# Design review: a minibinder against GrlR

The target is GrlR, a negative regulator of type III secretion.

Target sequence: MTIRNGLYHIRIEMLDAVQGGNQGVMVLRDGTMRGGDSFFFAYGSYTSADGKWKGELTNEEHSPSFDERPVWGRKVVTIGFSGTYTDDTAYGEGIALAGKQSIRFKGNLRLLVPD

Starting binder sequence: MKKELRADLDENGKVTEFAFLYYEDGKVYVVKSGKVNISPLEYADALKNADFDKAVAYEPDSEDIPEEAKEFVKDVLEEN

Predicted structure:
């Protein structure tokens, strides 16, 4: 069984007392990821089987924040993640490479619109 | 402890060098480091498997600090 195709809500929580977090939307479709929020867009890929998934994602700034630094402190962020999924949710843990620093995070996805 | 997770990427998005370390009580603790050519996913796995209780302690100016970690150590010290 693979993760369901569809439009997901995504919520990111940064770990290790790093301030920040983010919410957005993500389309998962046949091993590709595409999504974004008010300031960033995301593209990447994943594999899934037997309730486990893993992947890589690039997050790039499309619009500058009005009064804040970019969410990750950089305009381009490269991400590696792995985790689990159910019929309508997914969970991921991973690391975001922002410049020379890496930030650990947790991500929670909830299916909004199935394909 | 404040974990310092440092890495360099090449133009193809591969991690080429990394160090997981912390600075505490005047010493640098290196948990894991490497000169590598790995994907972001493989890098995330390396961090997941790192044991922060098994660090090697160094004086900040030690020549024994792993070569791939030396610039990261310098950066961390300048930030503290």
């Amino acid at each position: 069984m693979t993760i369901r195709n569809g439009l997901y809500h995504i919520r990111i929580e940064m770990l290790d007392a790093v301030q920040g977090g983010n919410q957005g939307v993500m389309v998962l479709r046949d091993g590709t990821m595409r999504g974004g929020d008010s300031f960033f867009f995301a593209y990447g890929s994943y594999t899934s089987a037997d309730g486990k998934w893993k992947g890589e994602l690039t997050n790039e700034e499309h619009s500058p924040s009005f009064d804040e630094r970019p969410v990750w402190g950089r305009k381009v962020v490269t991400i590696g993640f792995s985790g689990t999924y159910t019929d309508d949710t997914a969970y991921g843990e991973g690391i975001a490479l922002a410049g020379k620093q890496s930030i650990r995070f947790k991500g929670n996805l909830r299916l909004l619109v199935p394909d | 402890m404040k974990k310092e997770l440092r890495a360099d990427l090449d133009e193809n998005g591969k991690v080429t060098e990394f160090a997981f370390l912390y600075y505490e009580d005047g010493k640098v603790y290196v948990v894991k480091s490497g000169k590598v050519n790995i994907s972001p996913l493989e890098y995330a796995d390396a961090l997941k498997n790192a044991d922060f209780d098994k660090a090697v302690a160094y004086e900040p100016d030690s020549e024994d600090i792993p070569e791939e970690a030396k610039e990261f150590v310098k950066d961390v010290l300048e930030e503290n």

All structures and binding outcomes here are computational predictions, and none comes from an assay.

## Step 1: E4Y

Change: E4Y. Predicted effect on the binder's hold on the target: neither tighter nor looser. Position 4 lies on the binder's first strand, where neither glutamate nor tyrosine keeps a lasting contact with GrlR. That probably explains why trading a charge for an aromatic ring matters so little. The starting design remains the parent sequence, the best so far and the base for the next substitution.

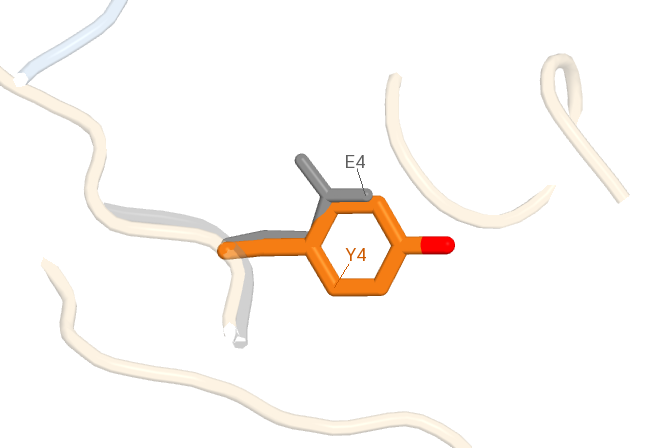
E4Y, with the old side chain in gray and the new one in orange; target residues, blue in close-ups, are too distant to appear here. Here and below, any dashes link polar atoms that lie close in one sampled model; some don't hold up in repeat predictions, and the text doesn't count them.

## Step 2: A7Y

As a result of A7Y, predicted affinity decreases. Ala7, on the binder's first strand, shares a backbone-to-backbone hydrogen bond with target Lys100. Tyr7 instead bonds to the backbone of target Leu97, Ala98 and Gly99 and lies against the loop running to Ser102. Binder residues 3 to 5 gain polar contacts, but binder Asp8 loses its salt bridge to target Lys100. In this background, the two lost links may outweigh the gains. The substitution is dropped.

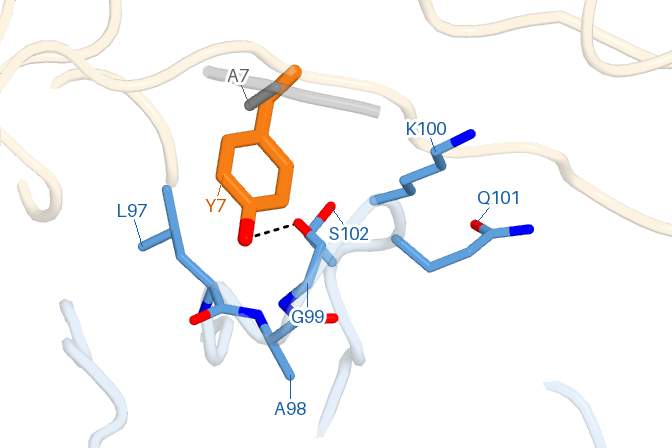
A7Y beside target residues Leu97 through Ser102.

## Step 3: V15M

Predicted binding after V15M is far worse than that of the parent sequence. Val15, on the binder's second strand, only grazes target Leu97, and with methionine the binder cannot be placed reliably on GrlR. No new contacts are available to explain the loss, though a compact, β-branched residue may support the binder's own sheet better than a long, flexible one. Val15 stays.

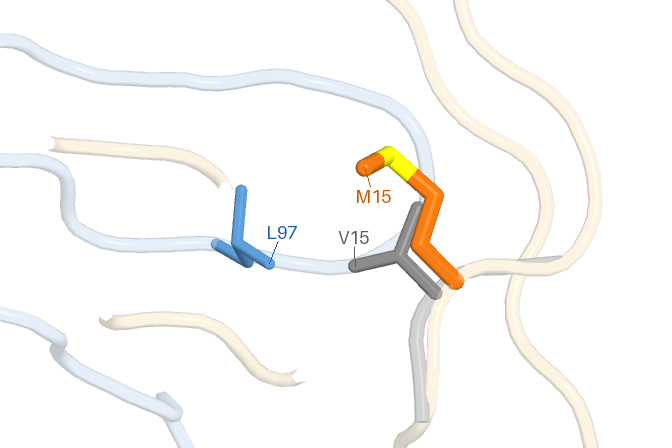
V15M with target Leu97.

## Step 4: L9I

Change: L9I. Effect on the binder's modelled hold: essentially none. On the binder's first strand, Leu9 rests against target Leu97, whereas Ile9 rests against target Thr78. The two isomers seem to exchange one small nonpolar contact for another of similar value. The parent sequence keeps Leu9.

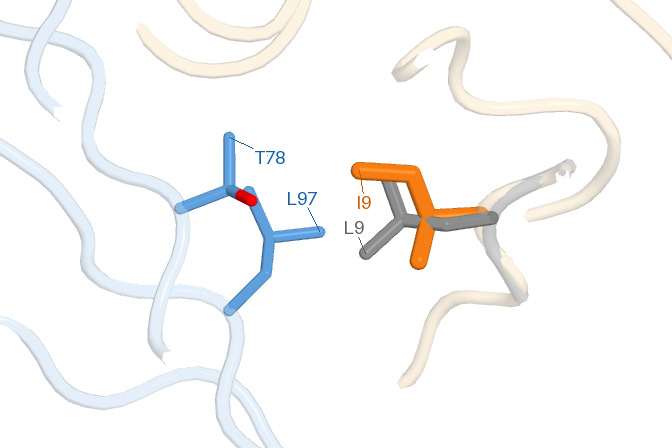
L9I with target Thr78 and Leu97.

## Step 5: R6W+Y43I

As a result of R6W+Y43I, computed affinity falls. In the parent sequence, Arg6 on the first strand leans on target Gln101. Tyr43, on the binder's first helix, covers target Ile95, Leu97 and Ser102 and hydrogen-bonds to that serine. The variant yields no trustworthy model of the complex, and this step alone cannot divide the loss between the substitutions. Neither is kept.

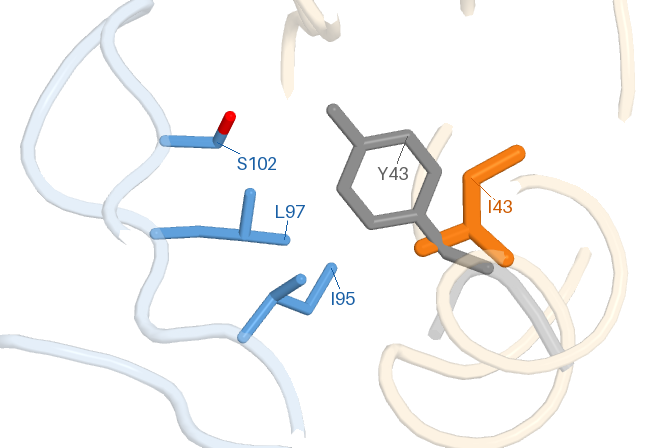
Y43I, one of the paired substitutions, with target Ile95, Leu97 and Ser102.

## Step 6: Y43I

With Y43I alone, predicted binding is far worse than that of the parent sequence. The binder's placement is again uncertain, so replacing Tyr43 is enough to unsettle the model. Isoleucine is still hydrophobic, but it lacks the ring's reach across target Ile95 and Leu97 and has no hydroxyl to offer target Ser102. The site probably depends on one or both features. Tyr43 stays.

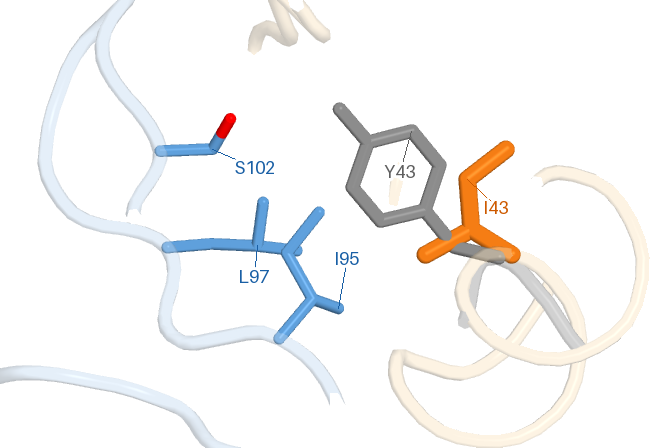
Y43I with target Ile95, Leu97 and Ser102.

## Step 7: K3E+L47Y

Change: K3E+L47Y. Predicted effect on the binder's hold on the target: tighter. Lys3, just ahead of the binder's first strand, puts a positive charge near target Arg104, and Glu3 turns that mismatch into a salt bridge. On the first helix, Tyr47 preserves leucine's packing against target Ile95 and Arg104 and adds a hydrogen bond to the arginine. Binder Pro40 also reaches target Leu97, and binder Glu79 bonds to target Gln101.

Both substitutions plausibly suit Arg104, so neither earns the credit alone. Together they enter the parent sequence.

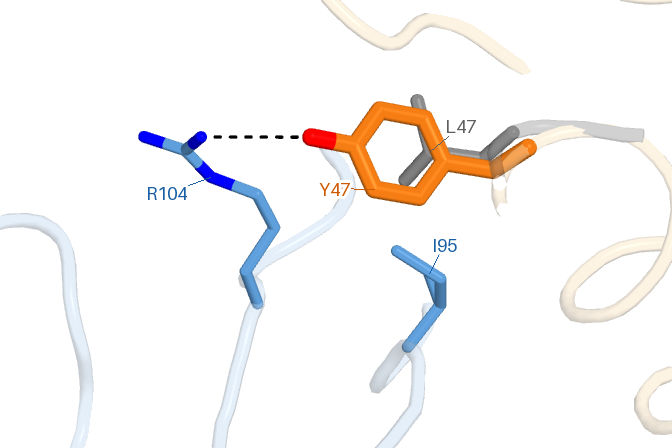
L47Y with target Ile95 and Arg104.

## Step 8: Y43V

As a result of Y43V, predicted affinity decreases sharply. Valine at this helix position merely brushes target Leu97, giving up tyrosine's contacts with target Ile95 and Ser102. Binder Leu5 also loses its backbone-to-backbone bond with target Ser102, though another hydrogen bond to that residue appears. As with isoleucine, a short, branched side chain seems unable to fill the site. The parent sequence is unchanged.

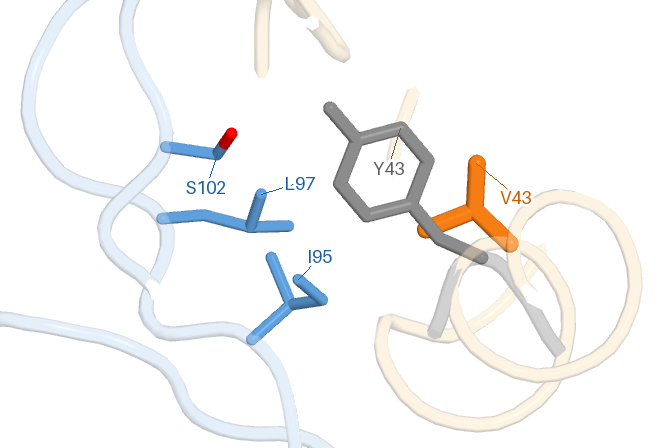
Y43V with target Ile95, Leu97 and Ser102.

## Step 9: A7Y+K48Q

Modelled binding after A7Y+K48Q is far worse than that of the parent sequence. Binder Tyr7 trades alanine's backbone bond with target Lys100 for packing along that loop and bonds to the backbone of target Ala98 and Gly99. On the binder's first helix, Gln48 hydrogen-bonds to target Ser82, which lysine scarcely reaches. Binder Pro40 loses contact with target Leu97. These changes do not explain so large a drop, and both substitutions are discarded.

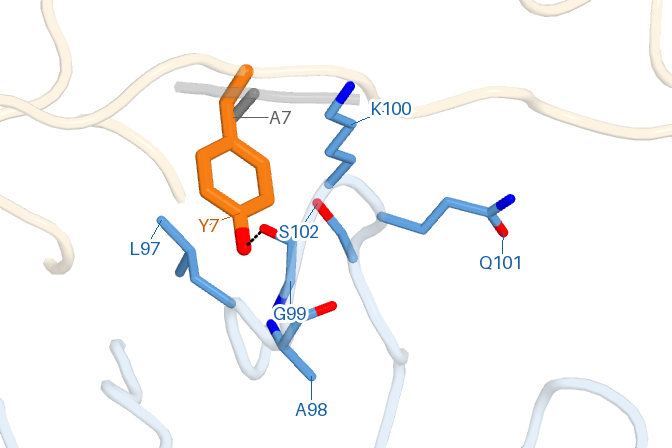
A7Y with the target segment from Leu97 to Ser102.

## Step 10: P40A+Y47E

Change: P40A+Y47E. Expected effect on the binder's hold: looser. Pro40, at the start of the binder's first helix, touches target Glu56, Thr78 and Leu97, while alanine retains only Glu56. Farther along, binder Glu47 still meets target Ile95 and forms a salt bridge with target Arg104, but no longer packs against that arginine. Reduced packing may cost more than the charge pair returns, although the two effects cannot be separated. Neither substitution goes forward.

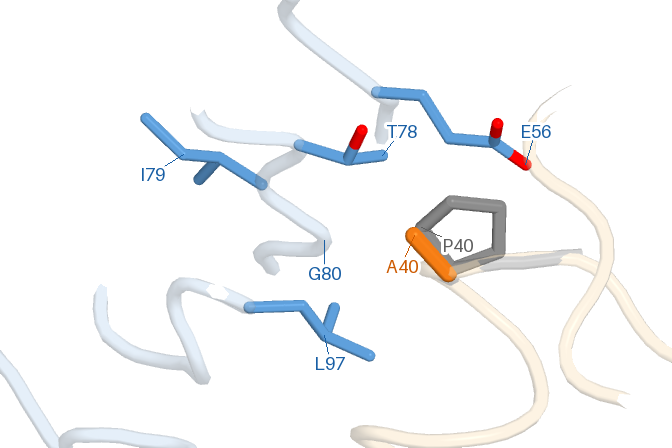
P40A with target Glu56, Thr78, Ile79, Gly80 and Leu97.

## Step 11: A44S

As a result of A44S, computed affinity decreases. Ala44, on the binder's first helix, sits against target Gly80 and Ile95. Serine adds a hydrogen bond to the glycine's backbone but lets go of the isoleucine. Elsewhere, binder Lys48 gains a salt bridge to target Glu93, while binder Arg6 and Glu79 lose target Gln101. The new bonds may not repay these losses and the cost of stripping water from a hydroxyl. Serine is not adopted.

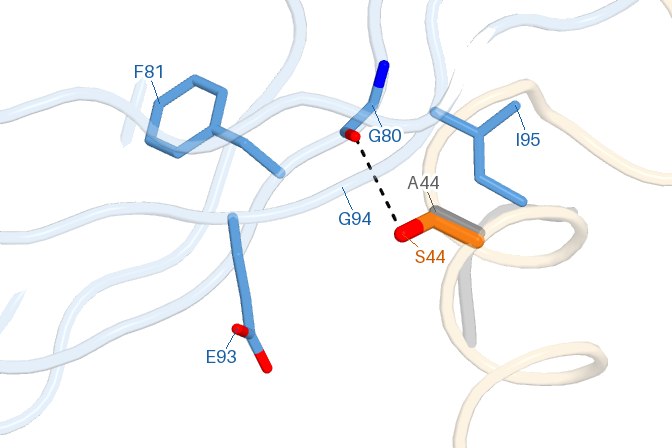
A44S with target Gly80, Phe81, Glu93, Gly94 and Ile95.

## Step 12: R6Q+L41N

Predicted binding after R6Q+L41N is on par with that of the parent sequence. On the binder's first strand, Gln6 makes only glancing contact with target Gln101, where arginine packs. On its first helix, Asn41 stays against target Lys54 but exchanges leucine's contacts with target Glu56 for a hydrogen bond to the backbone of target Phe81. Binder Asp75 gains a salt bridge to target Lys100. Gains and losses appear to cancel, and the parent sequence stands.

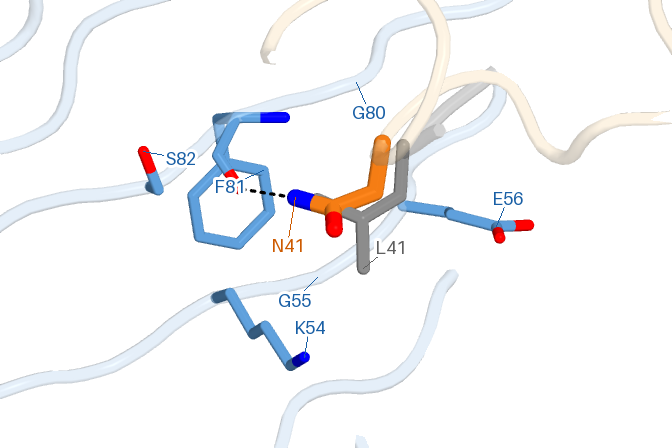
L41N with target Lys54 through Glu56 and Gly80 through Ser82.

## Step 13: L9H

Change: L9H. Predicted effect on the binder's hold: neither tighter nor looser. Binder Leu9 packs against target Leu97, whereas the more polar histidine only skims that residue and target Gly99. Taken with L9I, this suggests that the side chain at this strand position contributes little. Leu9 is retained.

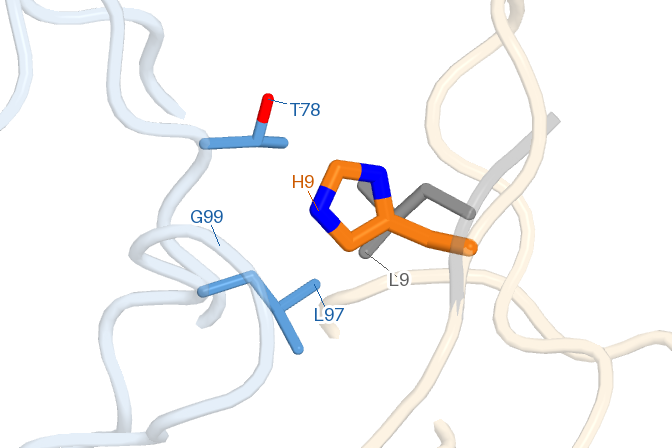
L9H with target Thr78, Leu97 and Gly99.

## Step 14: A44H

As a result of A44H, predicted affinity increases. Where binder Ala44 meets target Gly80 and Ile95, histidine spreads over target Gly80, Phe81 and Gly94. It also hydrogen-bonds to the backbone of target Ser82 and Glu93 and to the Ser82 side chain.

The two glycines probably leave a hollow in the target's sheet. A flat, polar ring can both fill such a space and bond to its rim, which alanine and serine are too small to do. His44 joins the parent sequence.

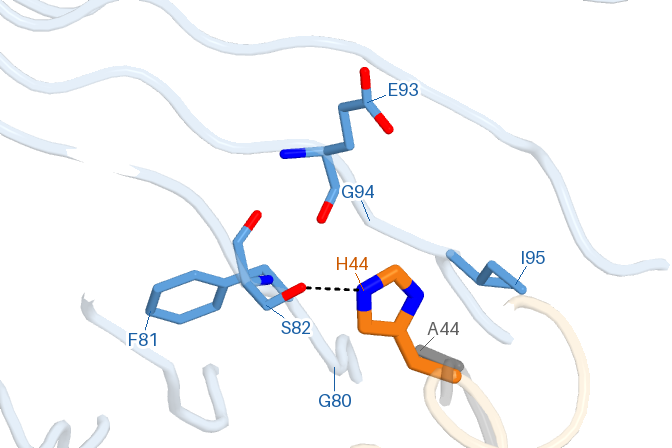
A44H with target Gly80 through Ser82 and Glu93 through Ile95.

## Step 15: E4Y+A7Y

Modelled binding after E4Y+A7Y is better than that of the parent sequence. Binder position 4 hardly reaches target Gln101, before or after. Binder Tyr7 again gives up the backbone bond to target Lys100, bonds to the backbone of target Ala98 and Gly99, and lies against target Leu97, Gly99 and Ser102. Binder Glu3, Leu5 and Arg6 gain hydrogen bonds to target Gln101, while binder Val15 loses its packing against target Leu97.

Earlier, E4Y alone is neutral and both designs containing A7Y lose ground. Tyr7 may need Tyr4, His44 or both to seat the strand well, but the contacts do not settle this. Both substitutions are carried forward.

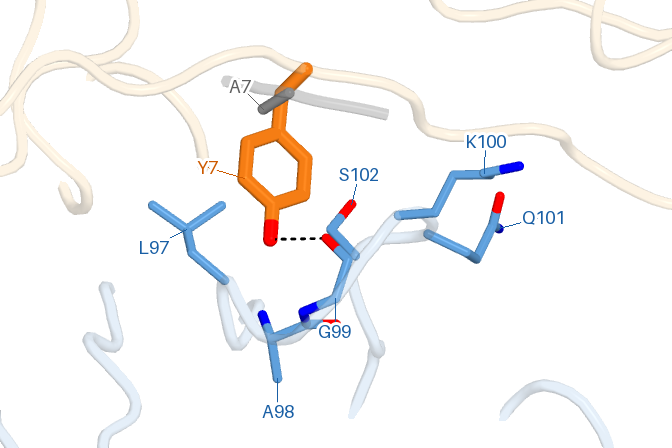
A7Y with target Leu97, Ala98, Gly99, Lys100, Gln101 and Ser102.

## Step 16: L5R

Change: L5R. Computed effect on the binder's hold on the target: tighter. On the binder's first strand, Arg5 keeps leucine's main-chain bonds to target Gln101 and the Ser102 backbone, along with its packing against target Arg104. It adds packing against Gln101 and a salt bridge to target Asp16. Arginine's aliphatic stem likely stands in for leucine while its charged tip reaches the acid. Arg5 enters the parent sequence.

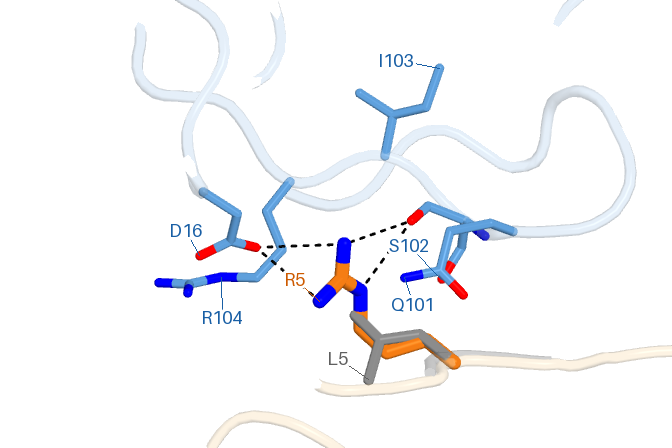
L5R with target Asp16 and Gln101 through Arg104.

## Step 17: E3W

As a result of E3W, predicted affinity drops steeply. In the current parent sequence, the loop residue Glu3 lies near the like-charged target Asp16 and bonds through its backbone to target Gln101. Tryptophan keeps that bond and removes the apparent repulsion, yet its ring finds no new contact, and binder Tyr47 loses its hydrogen bond to target Arg104. Added bulk or lost negative charge may disturb the arginine's surroundings, though the contacts only partly explain the result. Glu3 stays.

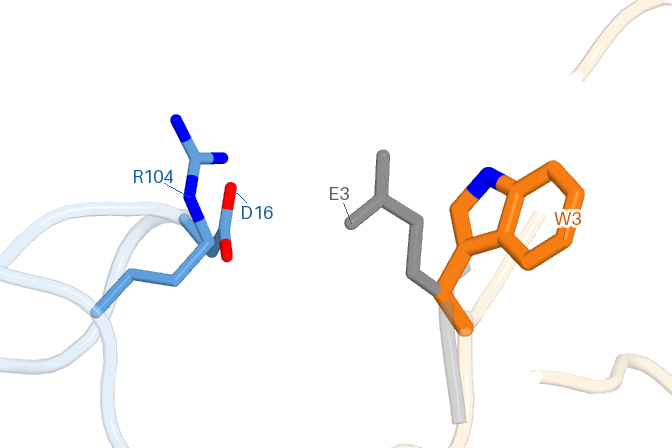
E3W with target Asp16 and Arg104.

## The resulting design

The best design comes from step 16. It carries K3E+E4Y+L5R+A7Y+A44H+L47Y and is predicted to bind far better than the starting binder, with a confidently modelled interface.

Final binder sequence: MKEYRRYDLDENGKVTEFAFLYYEDGKVYVVKSGKVNISPLEYHDAYKNADFDKAVAYEPDSEDIPEEAKEFVKDVLEEN

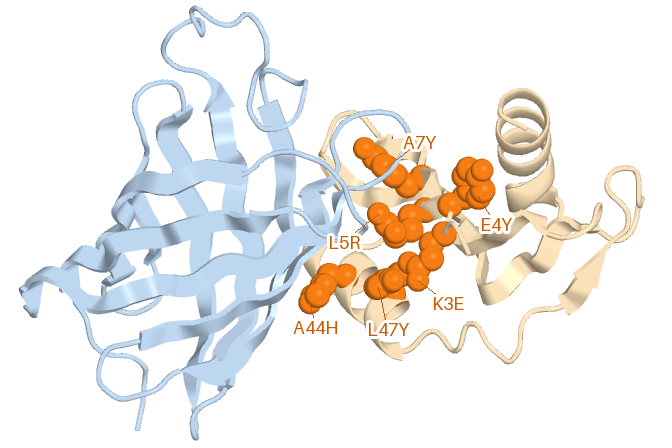
The whole final complex, with the target in pale blue, the binder in pale orange and side chains that differ from the start as orange spheres.

## What GrlR wants from a binder

The predictions favor a helix that presents rings with polar groups to the target's sheet. Binder Tyr43 covers target Ile95 and Leu97 while bonding to Ser102. Binder His44 lies over target Gly80 and Gly94 while bonding to Ser82 and Glu93. Binder Pro40, against target Glu56 and Leu97, and binder Tyr47, against target Ile95 and Arg104, also look worth keeping, though their evidence comes from paired substitutions.

On the binder's first strand, the models favor backbone pairing with target Ser102 and an arginine at position 5 to reach target Asp16. Glutamate is the preferred residue tried at binder position 3, although its salt bridge to target Arg104 is absent from the final model. Binder Tyr7 fits the target loop at Ala98 and Gly99, but accompanies a gain only with Tyr4 and His44 present. Binder position 9 tolerates change, as do 6 and 41 in the one pairing tried.

The predictions argue against short, branched residues at binder position 43, serine at 44, methionine at 15 and tryptophan at 3. They also caution against judging a substitution by its new hydrogen bonds or salt bridges, since several designs gain these and are still expected to bind more weakly.